# A nanobody against a strand and helix of a cupin domain

A glutamate, on a strand otherwise lined with largely nonpolar residues, marks one side of this binding site. On the other side lies a short helix bearing leucine, valine and tyrosine. The target was a cupin type-2 domain-containing protein from Novosphingobium endophyticum, possibly just one domain of it, and the binder was a nanobody. All structures and binding effects described here, however plausible, were computed and not measured.

Target sequence: MPRSDALDFPRGGIQARYIELPKDELLAVYLQQGIPGHDAQGFHRTGTLDLVLLLEGRLRLLLDEGEVVLEPGDVVVQRDTNHAWRAGDDPARCFVVVSRPEDLP

Starting nanobody: QVQLVESGGGLVRTGGSLRLSCAASGSLNGLLYFKWYRQAPGLQREWIATIVSESYKKYASSVEGRFTGSRENEETVYLYLNNLEPEDTAVYYCEVRQYLSVESYWGQGTQVTVSS

Structure prediction before any mutation:
Amino acid sequence: MPRSDALDFPRGGIQARYIELPKDELLAVYLQQGIPGHDAQGFHRTGTLDLVLLLEGRLRLLLDEGEVVLEPGDVVVQRDTNHAWRAGDDPARCFVVVSRPEDLP
Amino acid sequence: QVQLVESGGGLVRTGGSLRLSCAASGSLNGLLYFKWYRQAPGLQREWIATIVSESYKKYASSVEGRFTGSRENEETVYLYLNNLEPEDTAVYYCEVRQYLSVESYWGQGTQVTVSS
């Protein structure tokens, strides 16, 4: 779950950070401007293994087939799927661990 | 590091106008949006405007209709203060946020003083 700078760390590396996903109203404005690597609905792939812990707010994970609803305390392991996030009426705060595996044994 | 510089404050008479500016520089790597706040002596900092784009701007009711924000470019916004009143006297602050970042960056503020 990188920022627009998804190429900032080398393969085999791991990053951990807090992020804030924008509420839907603000996301729509960002999408109109264009978010690198995202389609018009916010779907993207990262080439990473992501662990996403929802800390605060509410979050929908949209997939090519279906969606998952997260509540605070929930964890999702994202294995390079085409996906989009929707926070609804309020921003969502997450802790994210991102691994850029090349050849995991 | 991200740096913000506010400018444009000064002393004006009641009914006067000013243009404040907020310029961000440094390690900017995402989509930005800006907020304006003010803090009068002895009071808490008050949100007054959010400027995301030319088509997305929001204002506190206390300033709506008198203050107008505009986005000069990706790194610079203006706040036009019109029909100023003594109660608008405050230090005006700008905050910048980046897409997905939990961090906020603030300037040092610019003083606006409105005399009767």

Residues are numbered sequentially along each chain, not by an antibody scheme. In the starting model, the nanobody's CDR3 ran along the target strand from Tyr18 to Leu21, which includes the glutamate, Glu20. CDR1 and CDR2 faced the target helix around Glu25, Leu26, Val29 and Tyr30. Each trial edited the parent sequence, meaning the best design up to that point.

## The helix face and the neighboring glutamate

Trial 1 made the edit Tyr33→Trp in CDR1, where the tyrosine rested on target Leu26. Predicted affinity was essentially unchanged, and the parent sequence was kept. The tryptophan retained Leu26 and also reached target Tyr30, so there was room for a larger ring, but the added contact brought no evident benefit.

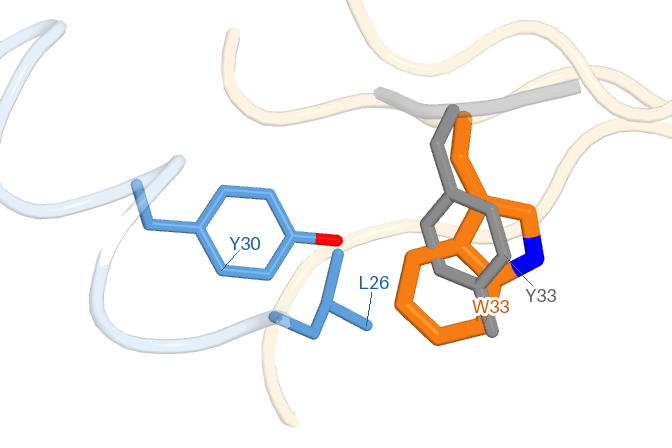
Tyr33→Trp beside target Leu26 and Tyr30, with the old side chain in gray, the new one in orange and target residues in blue. Each close-up shows one of several predicted models, with close polar atoms joined by dashes; a bond that most other predictions lack is treated as absent in the text.

In trial 2, Tyr99→Asp replaced a CDR3 ring that lay against target Pro22, Tyr30 and Ile35. The calculation strongly disfavored the variant, and it was dropped. No reliable binding pose emerged. Aspartate probably covered too little of this nonpolar patch, and burying its charge there would cost favorable interactions with water.

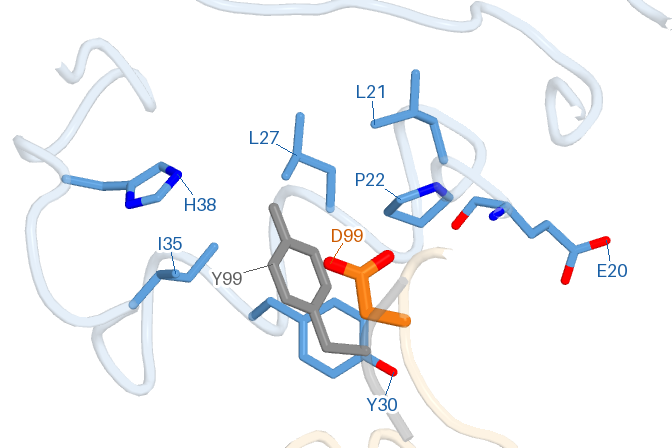
Tyr99→Asp, laid onto the parent's pose, near target Pro22, Tyr30 and Ile35.

Trial 3 tested Arg97→Ser, at a CDR3 position that formed a salt bridge with target Glu20. The variant was expected to be a weaker binder and was not kept. Serine made no lasting contact with the target. Being short and neutral, it could not replace the ion pair, which likely explained the loss.

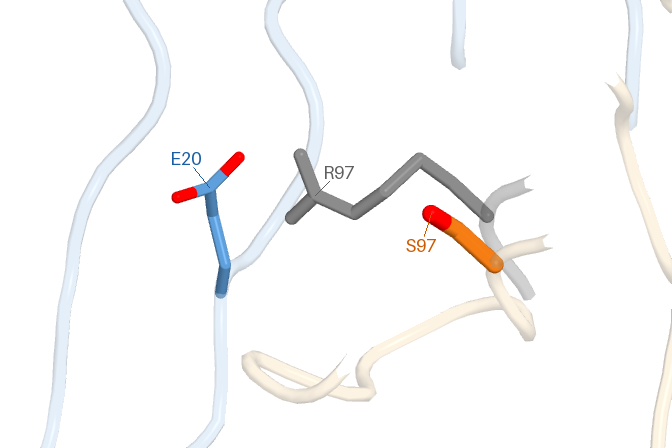
Arg97→Ser near target Glu20.

Trial 4 combined Tyr56→Asn with Tyr99→Trp. In CDR2, Tyr56 had hydrogen-bonded to target Glu25 and leaned on both Glu25 and Val29, while Tyr99 covered the patch at Pro22, Tyr30 and Ile35. Predicted affinity was much lower, so neither edit was retained. The complex could not be modelled with confidence. Losing a ring from the helix face or enlarging one on the patch might have been responsible, and this trial could not separate the two.

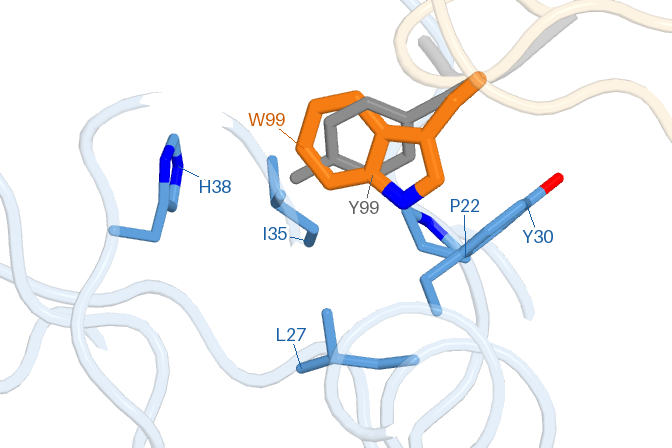
Tyr99→Trp, laid onto the parent's pose, near target Pro22, Leu27, Tyr30 and Ile35.

With Arg97→Tyr, trial 5 returned to the partner of target Glu20. This variant was expected to be a far weaker binder, and arginine stayed. No dependable pose was found. Tyrosine lacks the positive charge, as serine does, and its rigid bulk may have been an additional burden.

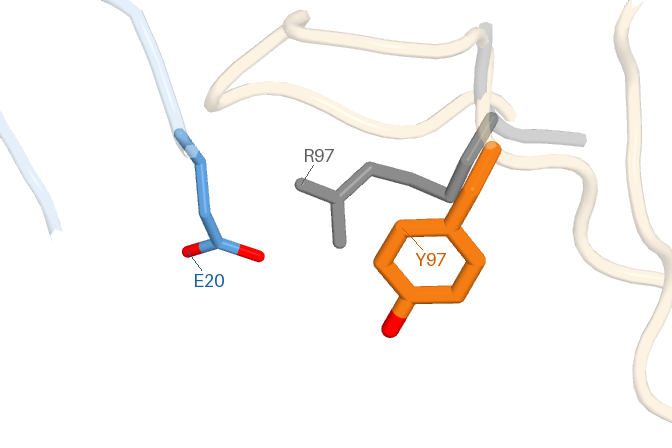
Arg97→Tyr near target Glu20.

## CDR2 and the end of the helix

Trial 6 introduced Val52→Tyr in CDR2, where valine touched target Leu26 and Val29. The calculation had no real preference, and the parent sequence stood. Tyrosine met the same two residues, while nanobody Leu31 gained a contact with target Gln33. The position seemed open enough to accept a ring, although valine served as well.

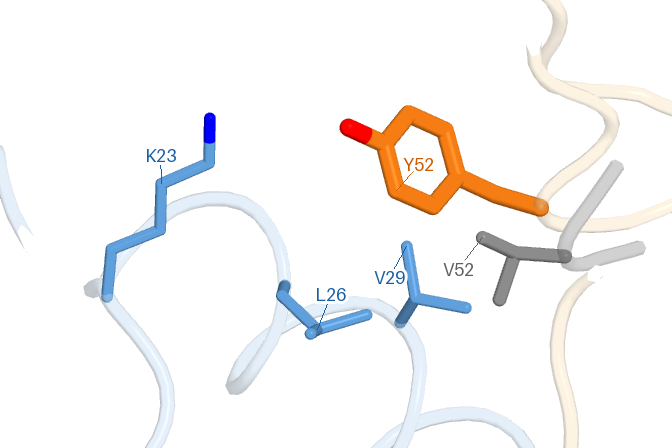
Val52→Tyr beside target Lys23, Leu26 and Val29.

Trial 7 paired Ser53→Ala in CDR2 with Gln98→Pro in CDR3. The serine only grazed target Val29 and Gln33, and the glutamine had no persistent target contact. Predicted affinity was higher, and the double variant became the parent sequence.

Alanine grazed the same residues and proline stayed clear of the target, though nanobody Leu31 now touched Gln33. These contacts explained little, since that same Leu31 contact had brought no gain in trial 6. Proline may have stiffened CDR3 in a useful shape, or alanine may have suited the helix surface better, but neither edit was tested alone.

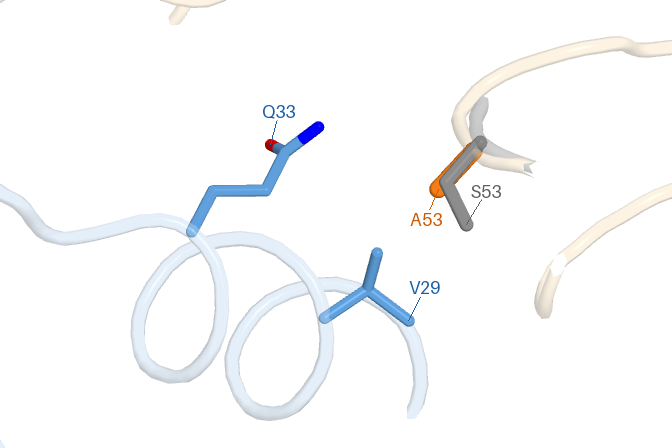
Ser53→Ala near target Val29 and Gln33.

## CDR3 along the strand and the nonpolar patch

The edit in trial 8, Tyr99→Phe, removed a single hydroxyl group. In the current parent, the tyrosine touched target Pro2 as well as Pro22, Tyr30 and Ile35. The variant was disfavored by the calculation and set aside. Phenylalanine held the main patch but lost Pro2. Nanobody Leu31 also parted from target Gln33, and nanobody Tyr33 from target Leu26. The extra reach or polarity of the hydroxyl may have helped seat the binder, although no hydrogen bond was identified for it.

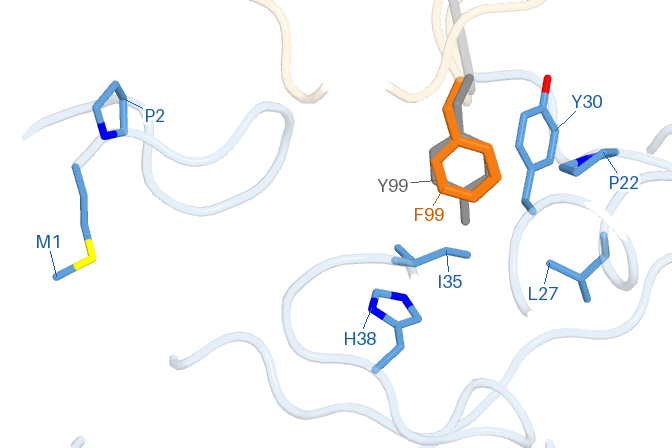
Tyr99→Phe among target Pro2, Pro22, Tyr30 and Ile35.

Trial 9 substituted the same ring, with the same target neighbors, through Tyr99→Val. Predicted affinity fell sharply, and tyrosine remained. As with aspartate, the binder could not be placed reliably. Nonpolar character alone was apparently insufficient, and the patch seemed to need the length and broad face of an aromatic side chain.

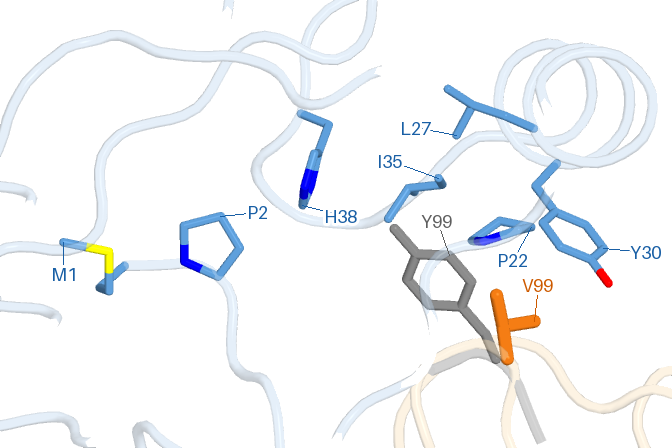
Tyr99→Val near target Pro22, Tyr30 and Ile35.

Trial 10 made the edit Arg97→Lys. In this parent, the arginine paired with target Glu20 but also lay close to the like charge of target Arg93. The variant was expected to be a stronger binder and became the parent sequence.

Lysine kept the salt bridge without the close approach to Arg93, although nanobody Val102 lost its contact with that target residue. The smaller charged group probably preserved the attraction while easing the repulsion. Together with the serine and tyrosine results, this suggested that position 97 needed a positive charge and that its exact placement mattered.

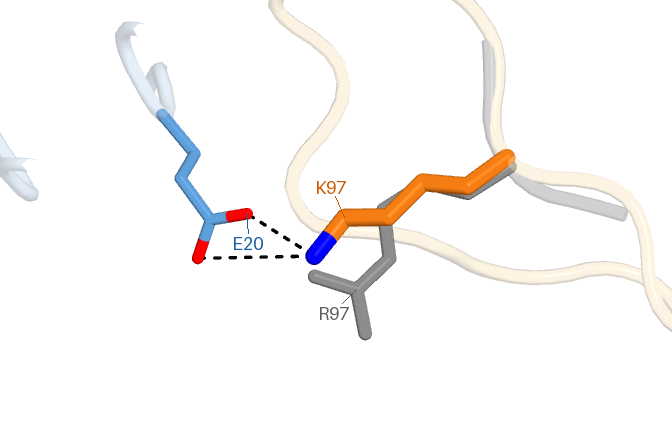
Arg97→Lys beside target Glu20.

Trial 11 examined Leu100→Phe. This CDR3 leucine nestled against target Ile19 and Leu21, and its backbone formed a hydrogen bond with the backbone of Glu20. The calculation disfavored the edit by a wide margin, and it was discarded. The backbone bond survived, but both side-chain contacts disappeared. Nanobody Leu31 lost target Gln33 and Ile35, and nanobody Lys58 moved away from the like charge of target Lys23. The flat ring probably fitted poorly where leucine had sat and shifted the binder.

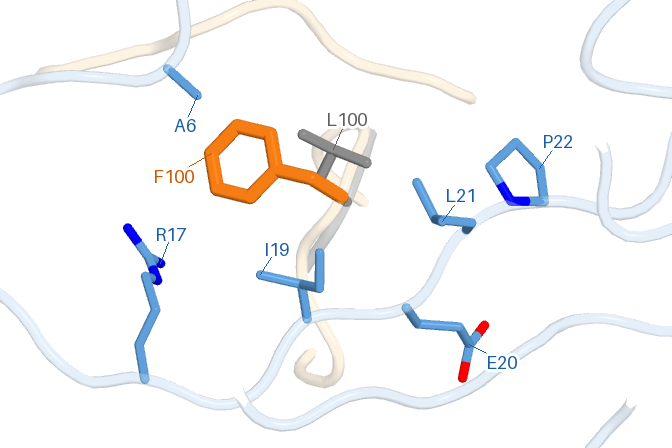
Leu100→Phe along target Ile19, Glu20 and Leu21.

In trial 12, Leu100→Val put a shorter side chain in place of the leucine that met target Ile19 and Leu21. Predicted affinity was again far lower, so leucine was retained. Valine kept the backbone bond to Glu20 but touched target Met1 instead of the two strand residues. A backbone hydrogen bond from nanobody Val52 to target Gln33 was also lost. With both a larger and a smaller residue disfavored, the strand appeared to select for leucine's particular shape.

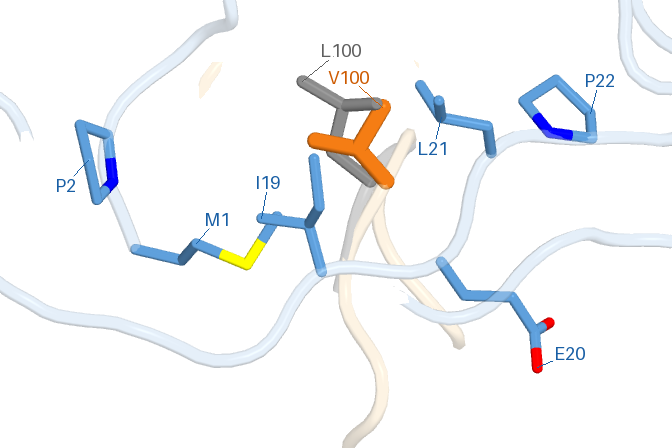
Leu100→Val near target Met1, Ile19, Glu20 and Leu21.

Trial 13 joined Tyr99→Trp to Leu100→Val, altering both the ring on target Pro22, Tyr30 and Ile35 and the side chain on Ile19 and Leu21. The pair was expected to give a weaker binder and was not carried forward.

Tryptophan covered the original patch and extended to target Leu27. Valine kept only its backbone bond, and nanobody Val102 regained target Arg93. The predicted loss was smaller than for Leu100→Val alone on the same parent, so the larger ring seemed to compensate in part. That also hinted that Tyr56→Asn had contributed to the result of trial 4, although the parent differed there. Tryptophan was never tested alone at position 99.

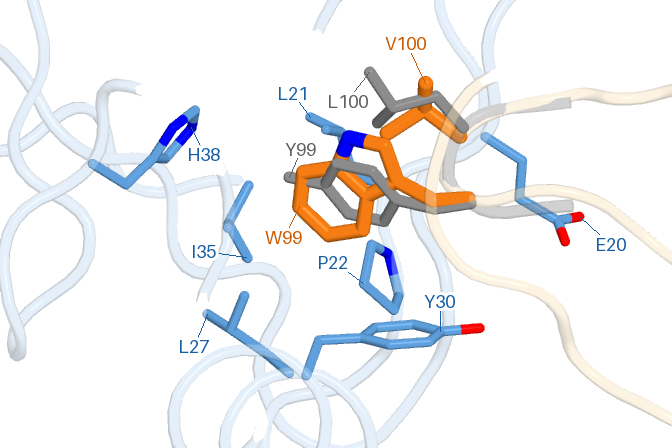
Tyr99→Trp and Leu100→Val near target Glu20, Leu21, Pro22, Leu27, Tyr30 and Ile35.

## CDR1 and the margins of the site

Trial 14 made two CDR1 edits, Ser27→Gly and Tyr33→Pro. The serine had no regular target contact, and the tyrosine rested on target Leu26. The calculation disfavored the combination, leaving the parent sequence in place. Glycine remained out of contact, proline touched target Tyr30 instead of Leu26, and nanobody Lys58 no longer sat close to target Lys23. Glycine loosens a backbone and proline constrains it, so either could have disturbed the shape of CDR1.

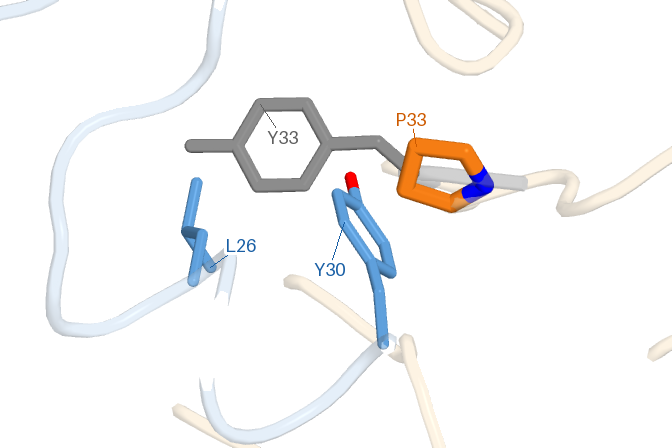
Tyr33→Pro near target Leu26 and Tyr30.

Trial 15 exchanged the same ring on target Leu26 through the single edit Tyr33→Lys. Predicted affinity was higher, and this variant became the parent sequence. Lysine only brushed Leu26 and Tyr30 and formed no salt bridge. Elsewhere, nanobody Val52 gained target Tyr30, and Val102 touched target Arg93 again. A slender, flexible side chain may have let neighboring residues settle more closely, though the contacts left the cause uncertain. As with tryptophan at this position, more direct contact did not mean higher predicted affinity.

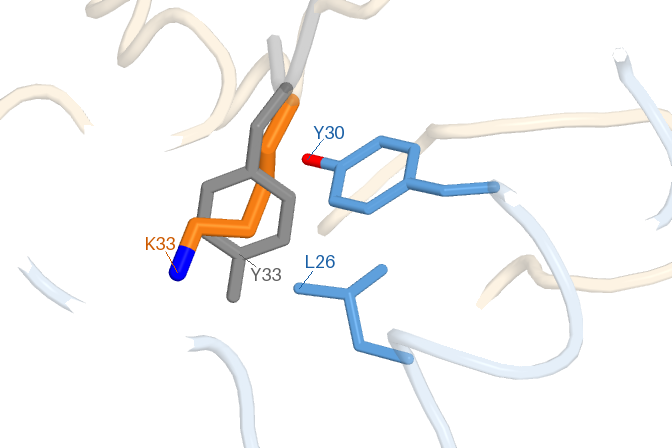
Tyr33→Lys beside target Leu26 and Tyr30.

Trial 16 applied Val102→Tyr in CDR3, where valine lay against target Tyr18, Ile19, Glu20 and Arg93. The variant was expected to bind about as well as the parent sequence, which was kept. Tyrosine retained those contacts except for Glu20. This end of the strand appeared to tolerate extra bulk without rewarding it.

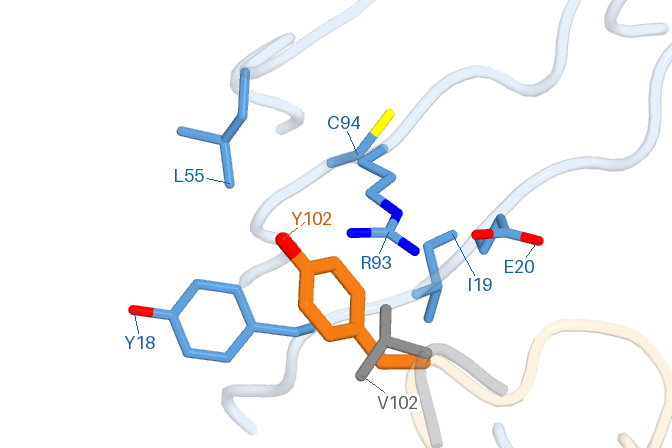
Val102→Tyr near target Tyr18, Ile19, Glu20 and Arg93.

Trial 17 tried Gly30→Arg at a CDR1 position with no sustained target contact. Predicted affinity hardly moved, and the edit was not adopted. Arginine likewise found no steady partner, so its charge probably remained in solvent.

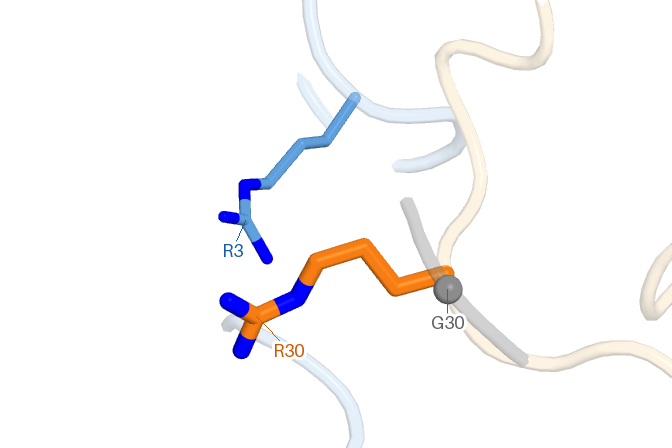
Gly30→Arg, shown with target Arg3.

## The interface as a whole

The best design was the one from trial 15, carrying Tyr33→Lys, Ser53→Ala, Arg97→Lys and Gln98→Pro. It was expected to be a much stronger binder than the starting nanobody, and its interface was modelled with confidence.

Final nanobody: QVQLVESGGGLVRTGGSLRLSCAASGSLNGLLKFKWYRQAPGLQREWIATIVAESYKKYASSVEGRFTGSRENEETVYLYLNNLEPEDTAVYYCEVKPYLSVESYWGQGTQVTVSS

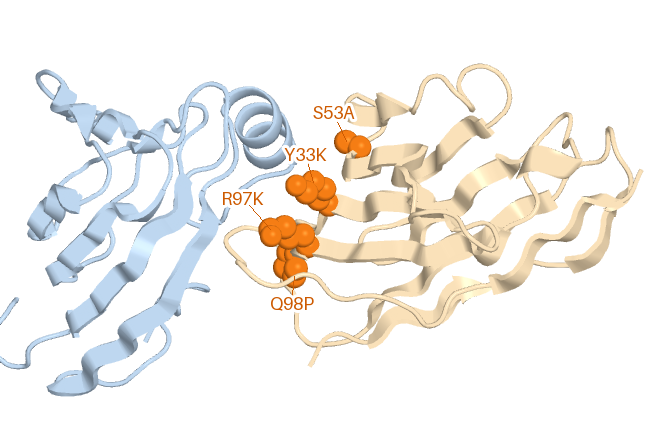
The final complex, with the target in pale blue, the nanobody in pale orange and the side chains that differ from the start as orange spheres.

The predictions favored a binder anchored by three CDR3 positions. Position 97 called for a positive charge facing target Glu20, preferably lysine, which avoided crowding target Arg93. Position 99 called for a large aromatic ring over target Pro22, Tyr30 and Ile35, with tyrosine preferred to phenylalanine. Position 100 called for leucine against target Ile19 and Leu21, alongside the backbone hydrogen bond to Glu20.

Around this core, the favored design placed Leu31, Val52 and Tyr56 on the target helix and paired Lys58 with target Glu25, although positions 31 and 58 were never varied and 56 was never varied alone. Lysine was preferred to tyrosine at position 33, and Ala53 and Pro98 were favored as a pair. Larger side chains at 30, 52 and 102 offered no predicted gain. The changes to avoid, according to the calculations, were a neutral residue at 97, a small or acidic one at 99, phenylalanine or valine at 100, and the combination of Gly27 with Pro33.